A proline juts from a loop at the rim of an otherwise largely helical, greasy surface on FluC, an archaeal fluoride-specific ion channel. Facing that surface is a 65-residue minibinder with two helices. All structures and effects described here are computed, and none rests on a binding measurement.

The target sequence is MDGRALLLVAIGGAIGALARYLTTTMLPIDSHWSTLAINLSGSFLLGIIAGGMHSSGAISDELLLLIGTGILGAFTTMSTFSVDLMRMVDDSQLTTAGIYLTSTALIGPLLAYVGWKGTVAVMGA

The starting design is PPSPEQLKKFKAFLSYIEEIFAEIFKKFYEKAMKKASDGRKADVKEAYILLMKLLKIFFDELKSN

The two are predicted to dock like this:
């Protein structure tokens, strides 16, 4: 196992977790909408990085570990999203849960697609 | 591998994306400061300053390839 790779992932993970915490601290909105904003922006950025830049050869494996696996991996969160849904169901907020679920499931991949294809288009033909 | 010209165009694209995120963070910061209680304003300001530094670091690393 490469010690440099472990260090890059660990450092990136600390930065990503910090960024998520600071974002939720700054935003004056419900925590689940903060998580949505975080996951949507992370999906877009990862589409750029892991999709477009990686497939085009514009990012090194080490930088992909630091930024993709580390930073964006810790910045976005499936677990908080999942608990947010169950809290809404437990509180009988099914309409909000449905909007939150569908927004995440539809807009997330759409933003990743835009980031990926936008990067490929800018990198040129 | 991308050409030097393609990388230059891509770095400009990344700078444009960074500007969009910076503007979004600034708008949220302004809203947060208007809504924040006096005891919370210092935390919001500190979070904003740190987030802007992290944003710059993130995009600088992407542009460094």
């Amino acid at each position: 196992m490469d010690g440099r790779a472990l260090l890059l992932v660990a450092i990136g993970g600390a930065i990503g977790a910090l960024a998520r915490y600071l974002t939720t601290t700054m935003l004056p909105i419900d925590s689940h909408w903060s998580t949505l904003a975080i996951n949507l922006s992370g999906s877009f950025l990862l589409g750029i990085i892991a999709g477009g830049m990686h497939s085009s050869g514009a990012i090194s494996d080490e930088l992909l570990l630091l930024i993709g696996t580390g930073i964006l991996g810790a910045f976005t969160t499936m677990s908080t999203f999942s608990v947010d849904l169950m809290r809404m169901v437990d509180d009988s907020q099914l309409t909000t849960a449905g909007i939150y679920l569908t927004s995440t499931a539809l807009i997330g991949p759409l933003l990743a697609y835009v980031g990926w294809k936008g990067t490929v288009a800018v990198m040129g033909a | 591998p991308p050409s030097p010209e393609q990388l230059k165009k891509f770095k400009a694209f990344l700078s444009y994306i960074e500007e969009i995120f910076a503007e979004i963070f600034k708008k949220f910061y302004e809203k947060a400061m208007k809504k924040a209680s006096d005891g919370r304003k210092a935390d919001v300001k500190e979070a904003y300053i740190l987030l802007m530094k992290l944003l710059k670091i993130f995009f600088d690393e992407l542009k460094s390839n």

The binder's first helix runs from the target's M123, past F44, to that proline, P28. Its second helix returns along the target's L22 toward I67. The starting design is the current lead at the outset, and each mutant is made from the lead of the moment and compared with it.

F59D is predicted to bind far worse. The binder's F59, on the second helix, only grazes the target's L45, yet with aspartate there the complex cannot be modelled reliably. So light a contact hardly explains the loss. A charge may be costly in these nonpolar surroundings, or the ring may support the binder's own fold.

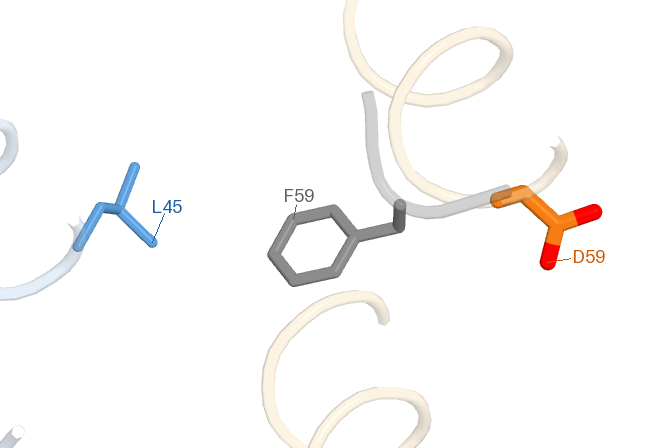
F59D laid onto the earlier design's pose near the target's L45, with the old side chain gray, the new one orange and target residues blue. These views use one predicted model apiece and draw its polar contacts as dashes; the text counts only contacts that most of the models share.

L50I leaves predicted binding about the same. Leucine and isoleucine both rest against the target's L22, which seems indifferent to where this hydrophobic side chain branches. The lead keeps its leucine.

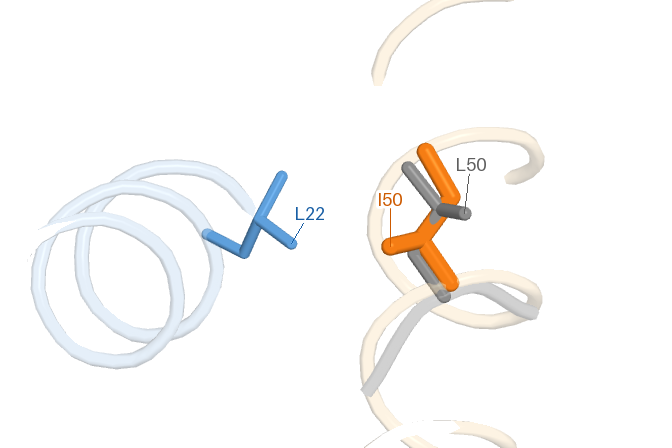
L50I beside the target's L22.

F13A is predicted to impair binding. The ring of F13, on the binder's first helix, lies against the target's V122, and the alanine mutant has no dependable placement. A methyl group is probably too short to cover this nonpolar patch.

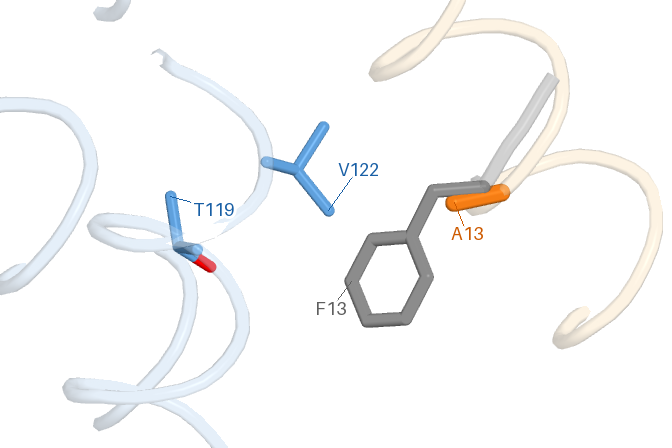
F13A with the target's T119 and V122.

With F59G, predicted binding diminishes sharply. The faint touch on the target's L45 again gives way to an uncertain complex. Glycine carries no charge, so charge alone cannot account for both results at this position. The missing ring is the likelier common cause, perhaps compounded by glycine's tendency to loosen a helix.

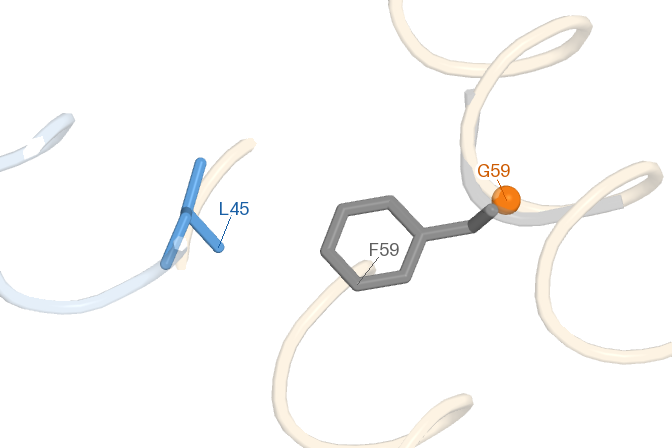
F59G laid onto the earlier design's pose near the target's L45.

F21K is predicted to bind worse. The binder's F21 nestles among the target's S41, F44 and L45, whereas the lysine mutant yields no trustworthy arrangement. Lysine lacks a broad, flat face, and its charge would presumably find little compensation in this mostly hydrophobic hollow.

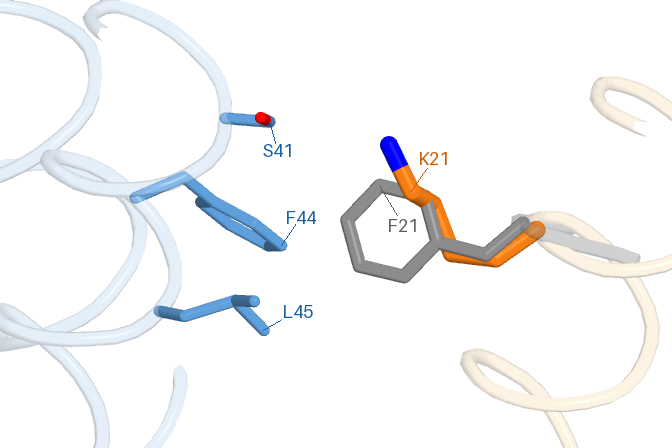
F21K laid onto the earlier design's pose, with the target's S41, F44 and L45.

F25Y is predicted to boost binding greatly. Phenylalanine at this first-helix position meets the target's M26. Tyrosine preserves that contact, also leans on the target's T23 and forms a hydrogen bond to it. The added hydroxyl plausibly supplies a polar anchor without sacrificing the ring. Distant contacts adjust too, with the binder's F10 trading the target's M53 for A58 and I59. This mutant becomes the current lead.

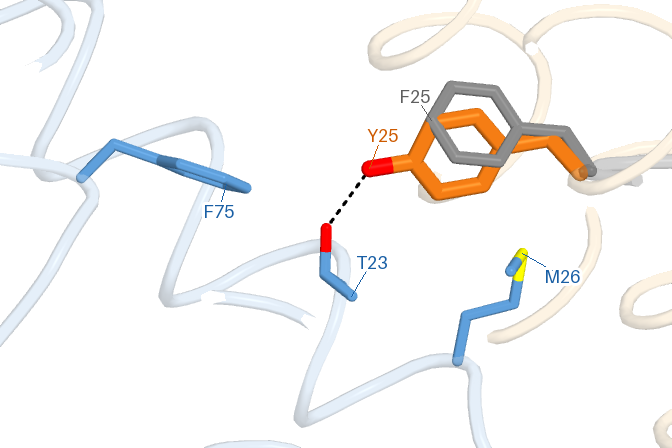
F25Y with the target's T23, M26 and F75.

Q6Y+F59V is predicted to impair binding severely. Q6, early in the binder's first helix, touches the target's M123 and hydrogen-bonds to its backbone, while F59 brushes L45. The mutant cannot be placed with confidence. The result agrees with the earlier losses of the F59 ring, but the tyrosine may share the responsibility.

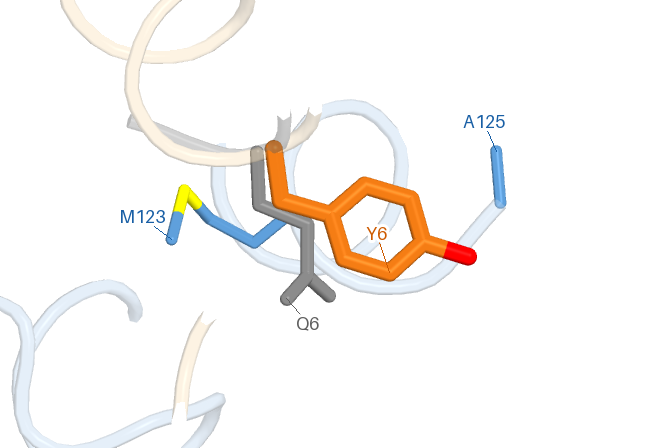
Q6Y near the target's M123 and A125.

The pair F13S+E61V is predicted to bind worse. In the current lead, F13 spreads over the target's I48, G118, T119 and V122; serine manages only a glancing contact with V122. On the second helix, valine at 61 meets the target's I67 where glutamate met L66. The lost aromatic coverage is a likely cause, given F13A, although the two substitutions are not separated here.

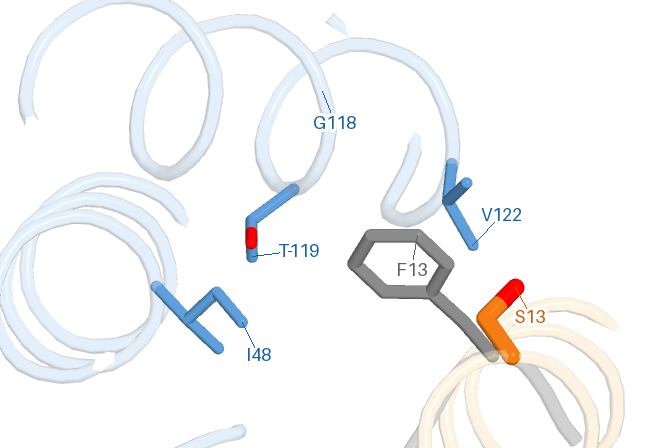
F13S with the target's I48, G118, T119 and V122.

For F28Q+A47V, the prediction is much worse binding. Glutamine at the binder's position 28 still touches the target's L27, and valine at 47 keeps L22 while adding M26. The binder's A32, however, loses the target's P28. These modest changes do not readily explain so large a drop. A polar group beside leucine, or crowding by the branched valine, could contribute.

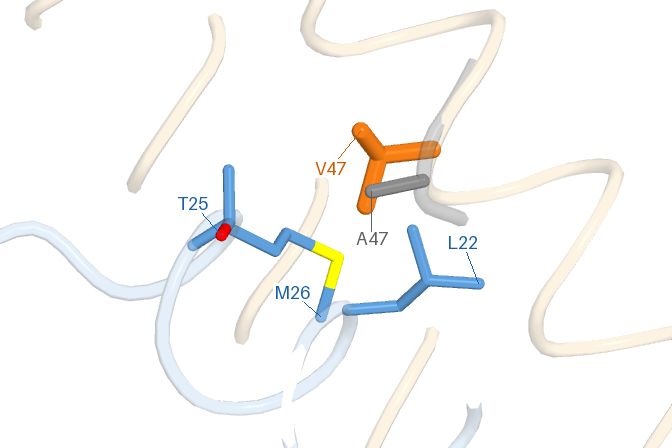
A47V with the target's L22, T25 and M26.

Y25R+N65D is predicted to diminish binding substantially. Arginine stays against the target's M26 but gives up both the contact and the hydrogen bond that tyrosine makes with T23. At the binder's C-terminus, N65 skims the target's A58, S60 and L63, and aspartate has no lasting partner. The loss at T23 looks the more important, though either new charge could be unfavorable.

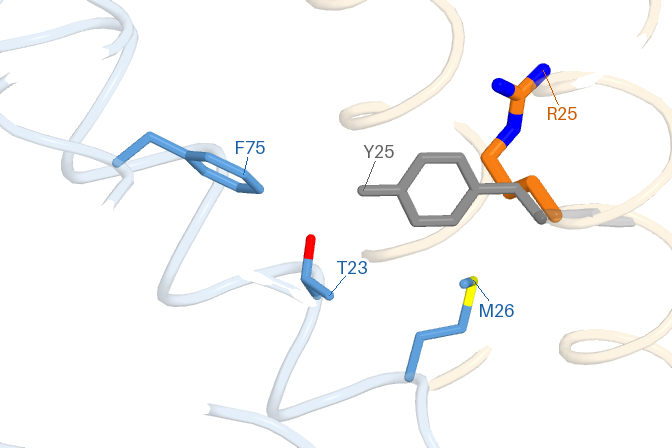
Y25R with the target's T23, M26 and F75.

F58A is predicted to bind much worse. From the second helix, F58 reaches into a cluster formed by the target's L45, I67, I71 and L72. Alanine scarcely reaches I67 and I71, and the binder's E61 also loses the target's L66. This single substitution suggests that filling the aliphatic pocket is a major support of the interface.

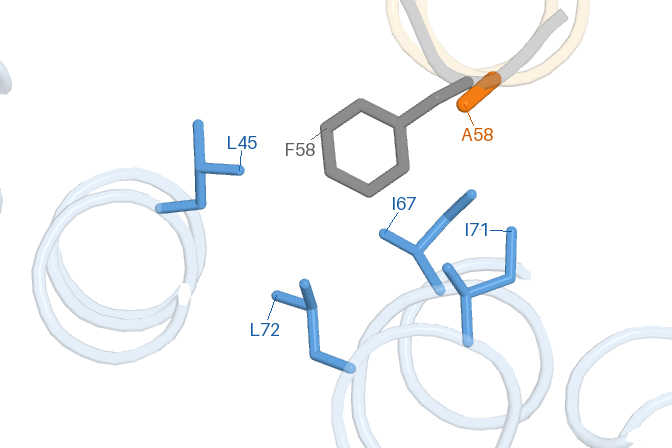
F58A with the target's L45, I67, I71 and L72.

K35Y+R40F is predicted to impair binding heavily. In the current lead, K35 lies against the target's P28, and R40 donates hydrogen bonds to the backbone of the target's T25 and M26. With both replaced, no reliable complex emerges. Arginine suits the exposed carbonyls at the end of a helix, and phenylalanine cannot take over that role, although the change at 35 may matter as well.

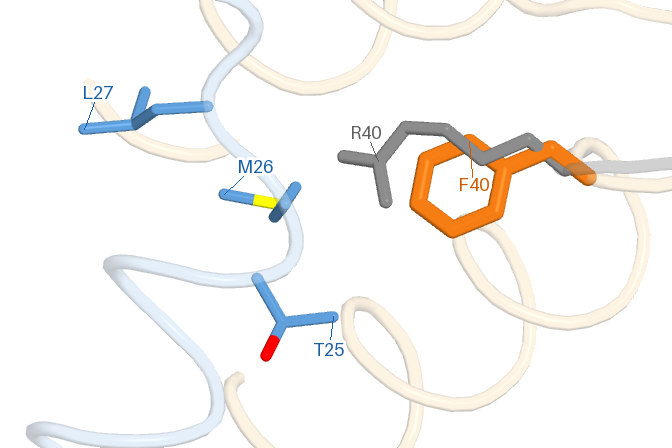
R40F with the target's T25, M26 and L27.

L50M+F58Y is predicted to bind far worse. The binder shifts on the target, and methionine at 50 meets L18 instead of L22. Tyrosine at 58 retains the target's I67 and I71 but leaves L45 and L72 for L8, I11, G12 and I15. The binder's Q6 loses its hold on the target's M123. One reading is that a hydroxyl fits poorly in the aliphatic pocket, in contrast to the one beside T23, but methionine could also drive the movement.

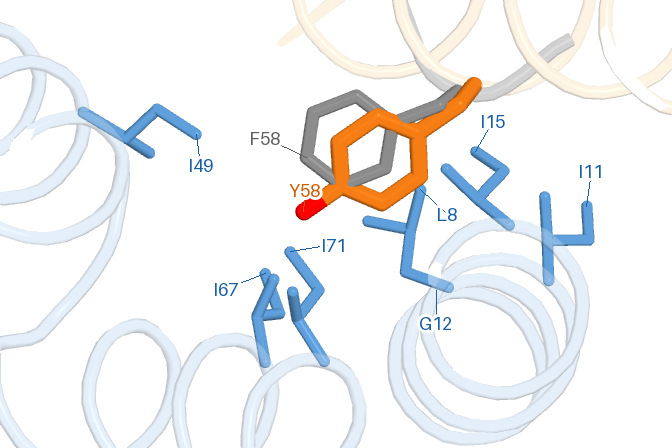
F58Y with the old binder laid onto the new pose, showing the target's L8, I11, G12, I15, I49, I67 and I71.

Y25F+K35N is predicted to diminish binding greatly. The restored phenylalanine loses the hydrogen bond to the target's T23 and only just reaches M26. Asparagine, shorter than lysine, keeps no stable contact in place of the one with the target's P28. This fits the value of the hydroxyl isolated by F25Y, while leaving the share of K35N unknown.

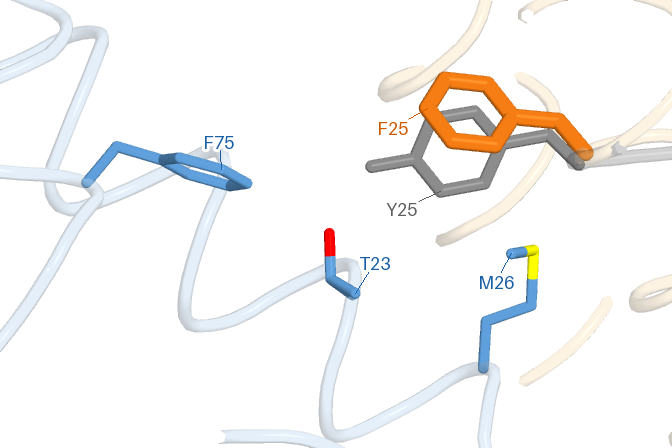
Y25F with the target's T23, M26 and F75.

Q6I+L62W is predicted to bind considerably worse. Isoleucine still touches the target's M123, but its side chain cannot make glutamine's hydrogen bond. Late in the second helix, L62 contacts the target's I49, and tryptophan extends this to L45, I48 and I67. Meanwhile the binder's F10 loses the target's A58 and I59. The bulky indole may disturb neighboring packing, so wider contact at one position need not mean a better fit overall.

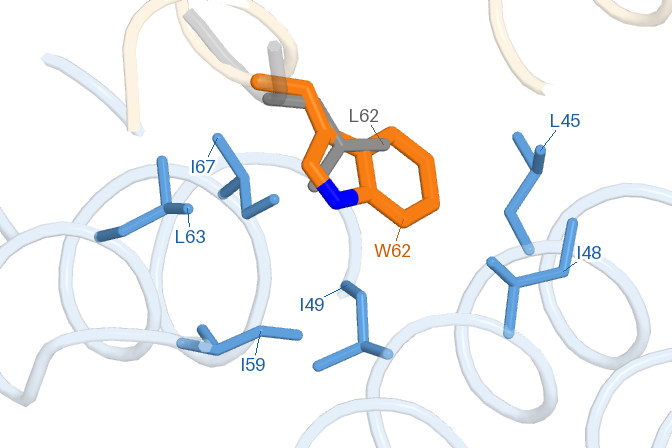
L62W with the target's L45, I48, I49, I59, L63 and I67.

A32S+L62A is predicted to improve binding. Serine keeps alanine's contact with the target's P28 and adds a hydrogen bond to the backbone of M26. The binder's K35 also gains a hydrogen bond to the backbone of P28. Alanine at 62 exchanges leucine's firmer contact with the target's I49 for light touches on I49, I59, L63 and I67. The new polar bonds offer a plausible explanation, as does relief of crowding, and neither substitution is tested alone. This mutant becomes the current lead.

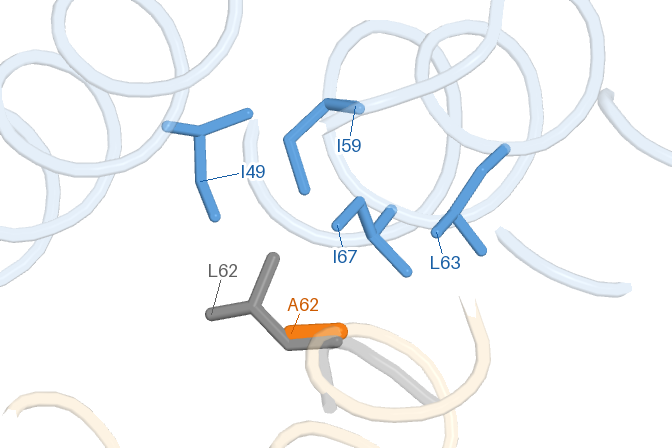
L62A with the target's I49, I59, L63 and I67.

The best design overall thus carries F25Y+A32S+L62A. It has a confidently modelled interface and is predicted to bind far better than the starting design.

Its sequence is PPSPEQLKKFKAFLSYIEEIFAEIYKKFYEKSMKKASDGRKADVKEAYILLMKLLKIFFDEAKSN

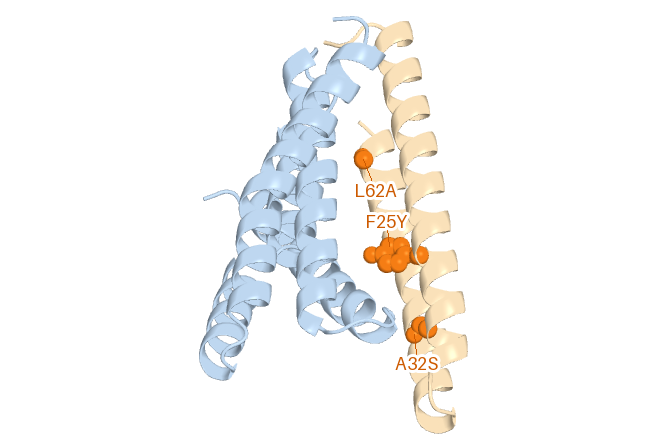
The whole final complex, with the target pale blue, the binder pale orange and the side chains that differ from the start as orange spheres.

For this target, the predictions favor aromatic coverage of the hydrophobic surface. The binder's F13 lies over the target's V122 and I48, F21 sits against F44 and L45, and F58 fills the pocket around I67 and I71. F59 is worth keeping despite its slight contact. The binder's position 25 does best with tyrosine, whose hydroxyl has a partner in the target's T23, while position 50 accepts leucine or isoleucine.

At the edges, the predictions favor hydrogen-bond donors, with the binder's S32, K35 and R40 addressing the target's backbone from T25 to P28, and they allow a small side chain at 62. That evidence comes from paired substitutions and is less certain, as are the cautions against tyrosine at 58, tryptophan at 62 and replacing Q6. The clearest changes to avoid are shrinking the phenylalanines at 13, 58 and 59, or putting a charge in place of the rings at 21 and 59.